Mutating a nanobody against phosphoglycerate mutase

The target is phosphoglycerate mutase from Pseudomonadota: MFAFLKKIFQAKLPHAALAWQQAGNESGSAYWLYAAPVHLVLQRDSFSLAGPVPLQLDLEDAEALTRSLNTHFAADSLQFFWHQHQWFLRLQQNPHMETTHPQRAVNQDINLFLPTGSGASAWASFQNELQMLLFEHPVNIAREKQRLPTLNSIWCYGGGQLAQ

The starting nanobody, numbered sequentially along its chain, is: QWQLVESGGGLVQAGGSLRLSCTASGFTNEEIIMGWYRQTAGNEREWVAFIRSEGTTRYADSVKGRFTISRDNAKNTVYLQMNSLKPEDTAVYYCAAFATDRRVGIITGSYWGQGTPVTVSS

All structures and outcomes here are computed predictions, judged at the binding interface rather than measured.

The first step, F98A, removes the ring of the binder's Phe98, which rests against the target's Met132. Does the variant retain, exceed or fall short of the predicted binding of the starting design, our baseline? It falls far short, and no reliable bound pose emerges. Alanine is probably too small to reach the methionine from this CDR3 position.

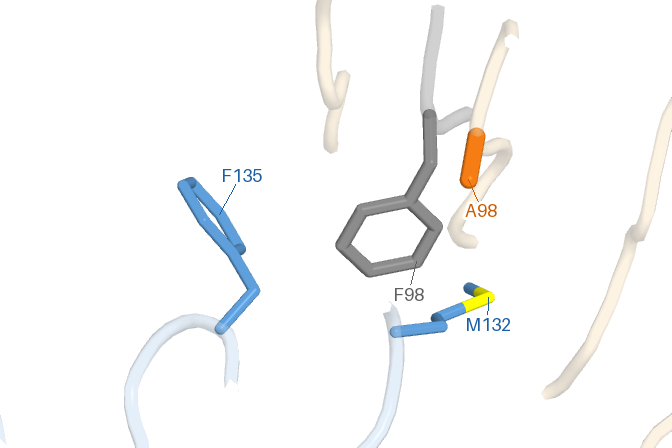
F98A beside the target's Met132 and Phe135, with the old side chain in gray, the new one in orange and target residues in blue. The close-ups each come from a single predicted structure, whose polar contacts are dashed; a bond that most other predictions lack is treated as absent in the text.

F50E/R58H changes CDR2, where Phe50 lies against the target's Glu129 and Met132, and Arg58 forms salt bridges with its Asp76 and Glu129. Where does this variant land relative to the baseline? It is predicted to land far below, with its position on the target uncertain. Adding a negative charge and removing a positive one plausibly suits this acidic patch poorly, though the two effects cannot be separated here.

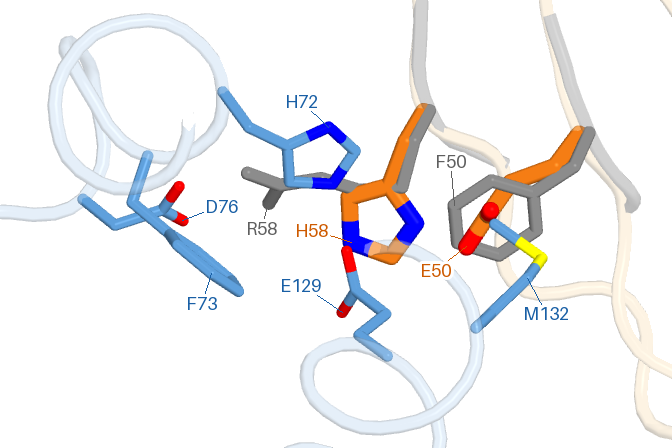
F50E/R58H laid onto the earlier design's pose, near the target's Asp76, Glu129 and Met132.

In CDR3, D101V/S110V replaces Asp101, which touches the target's Phe47, and Ser110, which touches its Phe135 and hydrogen-bonds to its Glu136. Is the pair likely to harm binding? No, it is predicted to be neutral, and the baseline stays. Val110 still meets Phe135 but lacks the hydrogen bond, and Val101 has no steady partner. The binder's Val104 also loses contact with Phe47, and its Ile107 with Phe135. The contacts do not explain why these losses cost so little.

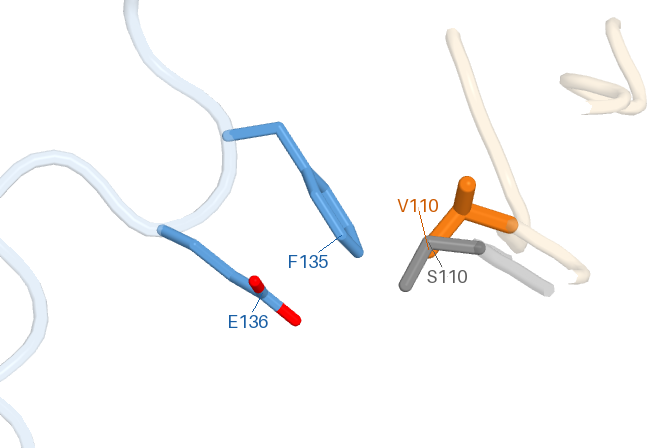
S110V beside the target's Phe135 and Glu136.

I33W/I106V enlarges Ile33 in CDR1, which contacts the target's Met132, and shortens Ile106 in CDR3, which nestles against its Leu40, Phe47 and Gln131. Does predicted binding match, exceed or fall short of the baseline? It falls short, and the modelled pose is unreliable. Tryptophan may crowd the methionine, valine may leave a hydrophobic gap, or both.

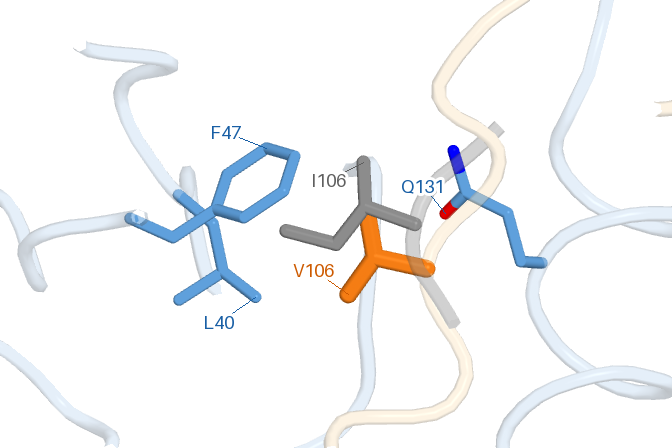
I106V among the target's Leu40, Phe47 and Gln131.

The binder's Ile107 lies along a target helix, touching Gln131, Met132 and Phe135. Where does I107W land relative to the baseline? The prediction puts it far below, with no convincing placement on the target. A broad, rigid indole ring probably cannot fit where the compact isoleucine meets the helix.

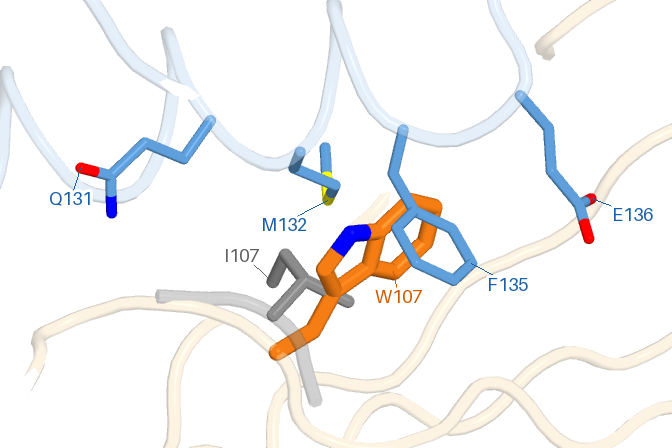
I107W laid onto the earlier design's pose, with the target's Gln131, Met132, Phe135 and Glu136.

R58Q changes only the binder's Arg58, the salt-bridge partner of the target's Asp76 and Glu129. Is it likely to harm binding? Yes, the predicted harm is large, and the complex cannot be modelled with confidence. Glutamine can hydrogen-bond but is shorter and uncharged, which suggests that these acidic residues call for arginine's charge and reach.

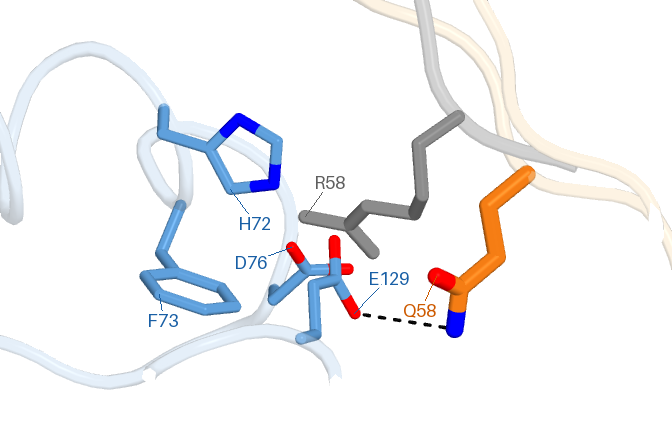
R58Q near the target's His72, Phe73, Asp76 and Glu129.

I33L moves the branch point of the binder's Ile33, next to the target's Met132. Does the variant retain, exceed or fall short of the baseline's predicted binding? It retains it, and the mutation is not carried forward. Leu33 makes no steady target contact, but the binder's Trp47 now reaches Met132 and its Trp112 reaches the target's Glu136. These gains may offset the local loss.

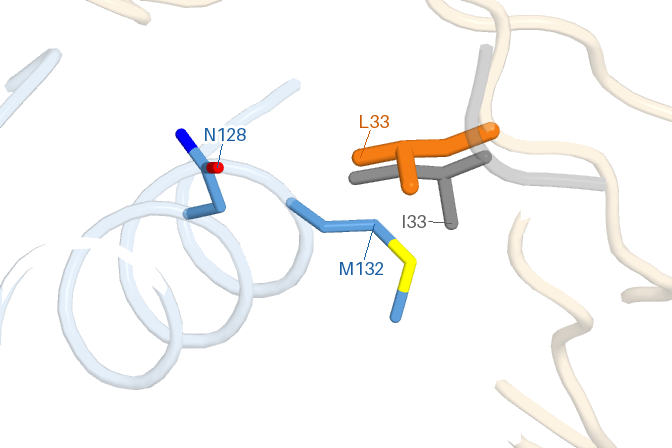
I33L beside the target's Asn128 and Met132.

I107F/S110E replaces the binder's Ile107, against the target's Gln131, Met132 and Phe135, and the binder's Ser110, against the target's Phe135 and Glu136. Where does this pair land? It is computed to lie far below the baseline, without a trustworthy pose. The ring may crowd the helix, as suspected for tryptophan, and the glutamate may repel Glu136, but either mutation could be responsible.

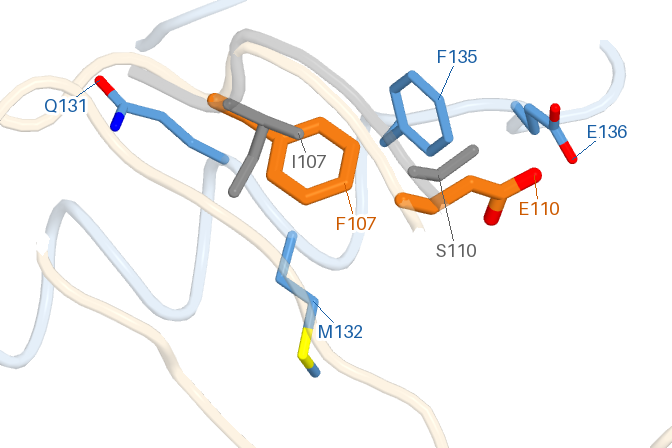
I107F/S110E with the target's Gln131, Met132, Phe135 and Glu136.

F98V puts a branched hydrophobic side chain where the binder's Phe98 meets the target's Met132. Is this likely to harm binding? Yes, it is predicted to be harmful, and the bound arrangement is uncertain. Taken with the alanine result, this suggests that the position needs the reach or flat face of a ring as well as hydrophobicity.

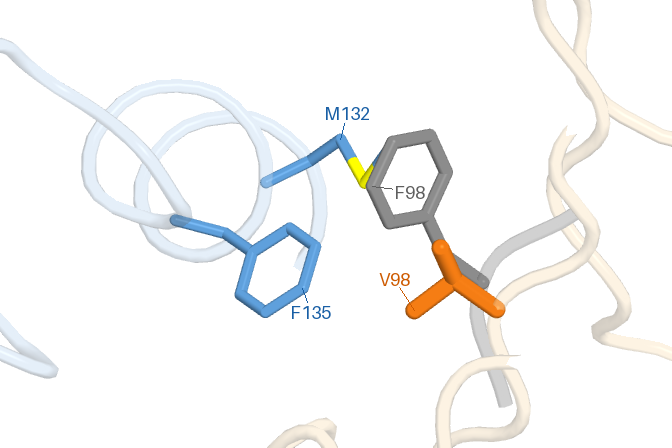
F98V beside the target's Met132 and Phe135.

V104S places a small polar residue in CDR3, where Val104 sits among the target's Phe47, Ile110 and Leu114. Does the variant retain, exceed or fall short of the baseline's predicted binding? It far exceeds it and becomes the new baseline. Ser104 only grazes the target's Phe47, Ile110 and Asn111, so its contacts do not explain the gain. Possibly the smaller side chain lets the loop settle more comfortably.

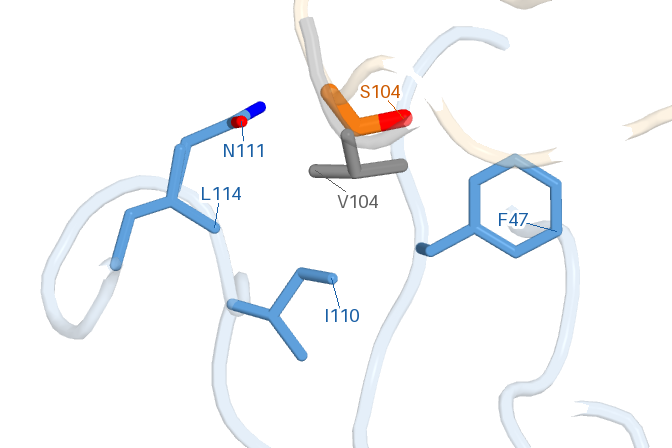
V104S among the target's Phe47, Ile110, Asn111 and Leu114.

The next step makes I33L in the design carrying Ser104, where the binder's Ile33 touches the target's Asn128 and Met132. Where does the variant land relative to this baseline? It is predicted to land far below. Leu33 keeps the same partners, but the binder's Ile107 loses a backbone hydrogen bond to the target's Gln131, while the binder's Glu44 meets the target's Pro138. The changed branching may shift how the nanobody sits. A mutation that is neutral in one background can be costly in another.

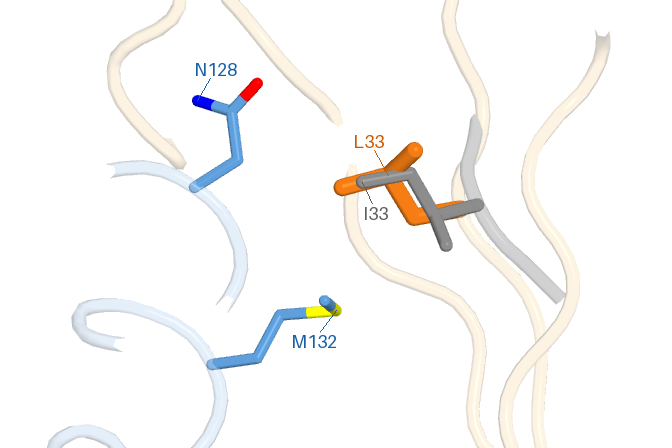
I33L with the target's Asn128 and Met132.

F98Y/S110L adds a hydroxyl to the binder's Phe98, on the target's Met132, and replaces the binder's Ser110, which touches the target's Phe135 and hydrogen-bonds to its Glu136. Is the pair likely to harm binding? No, it is predicted to help, and both mutations join the baseline. Tyr98 keeps a ring on Met132, while Leu110 gives up the hydrogen bond and lies against Phe135 and Glu136. Fuller packing may account for the gain, though neither mutation is tested alone.

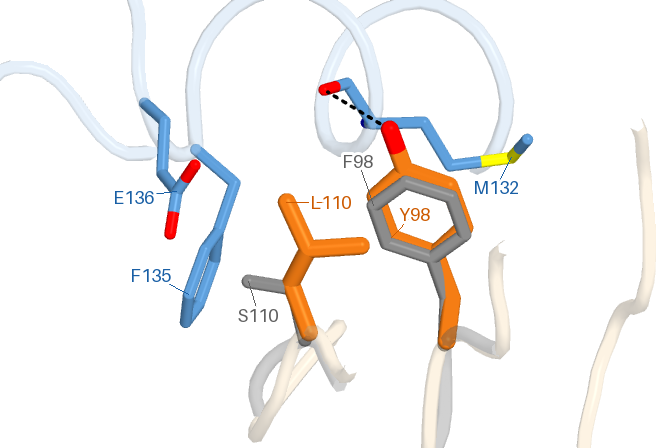
F98Y/S110L with the target's Met132, Phe135 and Glu136.

R52H shortens Arg52 in CDR2, which touches the target's Ser125 and Asn128, hydrogen-bonding to Asn128 and to the backbone of Ser125. Does predicted binding match, exceed or fall short of the baseline? It roughly matches it, so arginine stays. His52 touches only Ser125, but the binder's Glu54 gains a hydrogen bond to that serine and its Ile33 gains contact with Asn128. These neighbours appear to compensate, and a positive charge seems dispensable here.

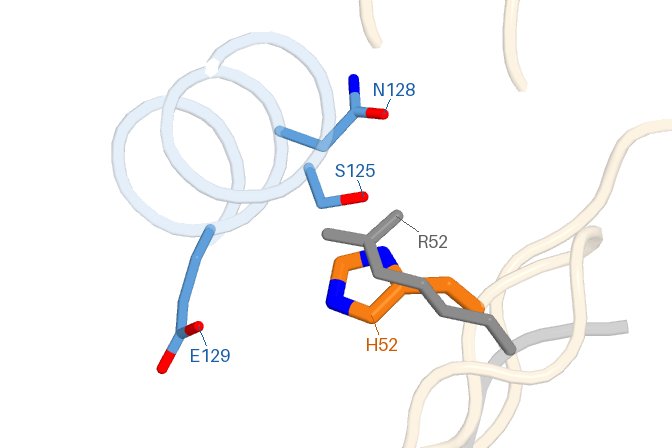
R52H near the target's Ser125, Asn128 and Glu129.

R58H, now on its own, replaces the binder's arginine that pairs with the target's Asp76 and Glu129. Where does it land relative to the baseline? The prediction places it below. His58 hydrogen-bonds to the target's Ser125 and Glu129, but the salt bridges are gone. The binder's Trp47 picks up Glu129, while its Phe50 loses the target's Met132 and its Arg52 loses Ser125. As with glutamine, a shorter, mostly neutral side chain seems a poor substitute beside these acids.

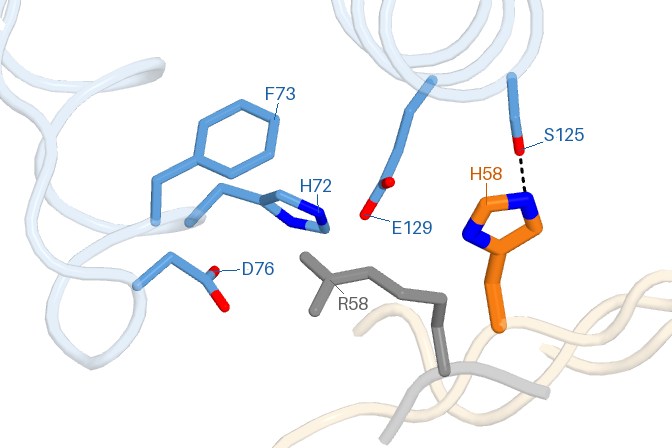
R58H near the target's Asp76, Ser125 and Glu129.

R52W puts a large aromatic group where the binder's Arg52 hydrogen-bonds to the target's Ser125 and Asn128. Is it likely to harm binding? No, it is predicted to be beneficial, and it enters the baseline. Trp52 loses the bond to Ser125 but still touches both residues, keeps a hydrogen bond to Asn128 and reaches the target's Met132. Elsewhere, the binder's Ile33 meets Asn128, its Trp47 hydrogen-bonds to the target's His72, and its Asp61 touches the target's Ala75. The indole probably suits this helix because it combines a broad packing surface with a hydrogen-bond donor.

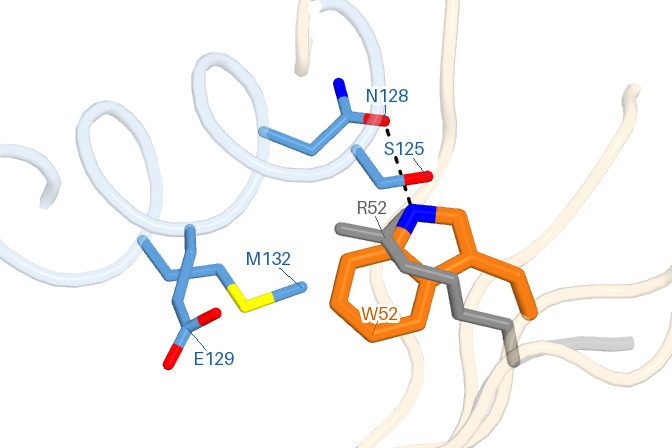
R52W with the target's Ser125, Asn128, Glu129 and Met132.

T108I makes Thr108 in CDR3 more hydrophobic where it touches the target's Phe47. Does the variant retain, exceed or fall short of the baseline's predicted binding? It retains it, and threonine stays. Ile108 still touches Phe47, and the binder's Ile106 gains contact with the target's Gln131. Either branched side chain seems adequate here.

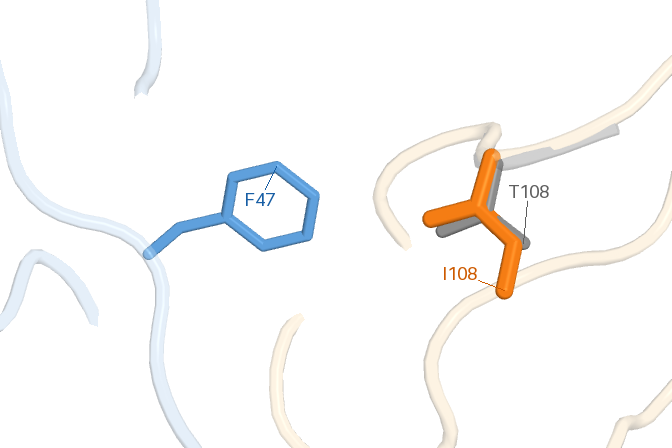
T108I beside the target's Phe47.

The best design overall carries R52W/F98Y/V104S/S110L, has a confidently modelled interface and is predicted to bind far better than the start: QWQLVESGGGLVQAGGSLRLSCTASGFTNEEIIMGWYRQTAGNEREWVAFIWSEGTTRYADSVKGRFTISRDNAKNTVYLQMNSLKPEDTAVYYCAAYATDRRSGIITGLYWGQGTPVTVSS

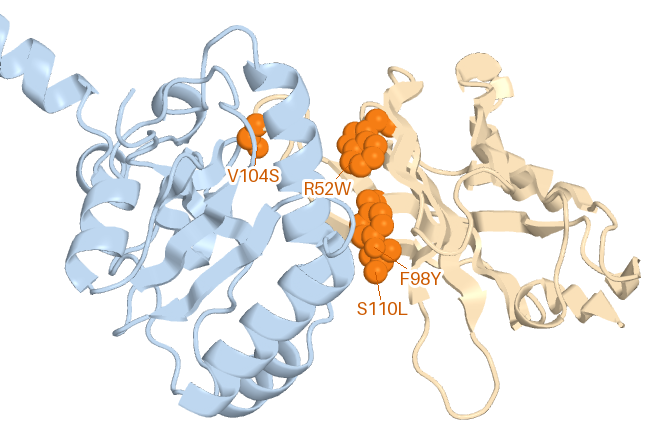
The final complex, with the target in pale blue, the binder in pale orange and the side chains that differ from the start as orange spheres.

The predictions favor a binder that covers the target's helical surface from Ser125 to Phe135, surrounding Met132 with aromatic rings at binder positions 50, 52 and 98 and isoleucines at 33 and 107. They favor arginine at 58 for the target's Asp76 and Glu129. The binder's Leu110, beneficial together with Tyr98, covers the target's Phe135 and Glu136, while its Ile106 fits against the target's Leu40, Phe47 and Ile110. At binder position 104 they prefer a small serine, whose backbone hydrogen-bonds to the target's Asn111 in the final model. Positions 101 and 108 appear more tolerant.

The predictions argue against shrinking binder position 98, removing the charge at 58, placing a bulky ring at 107, or using leucine at 33 alongside Ser104. Glutamate at 50 or 110, tryptophan at 33 and valine at 106 also look risky, although each is seen only as part of a pair.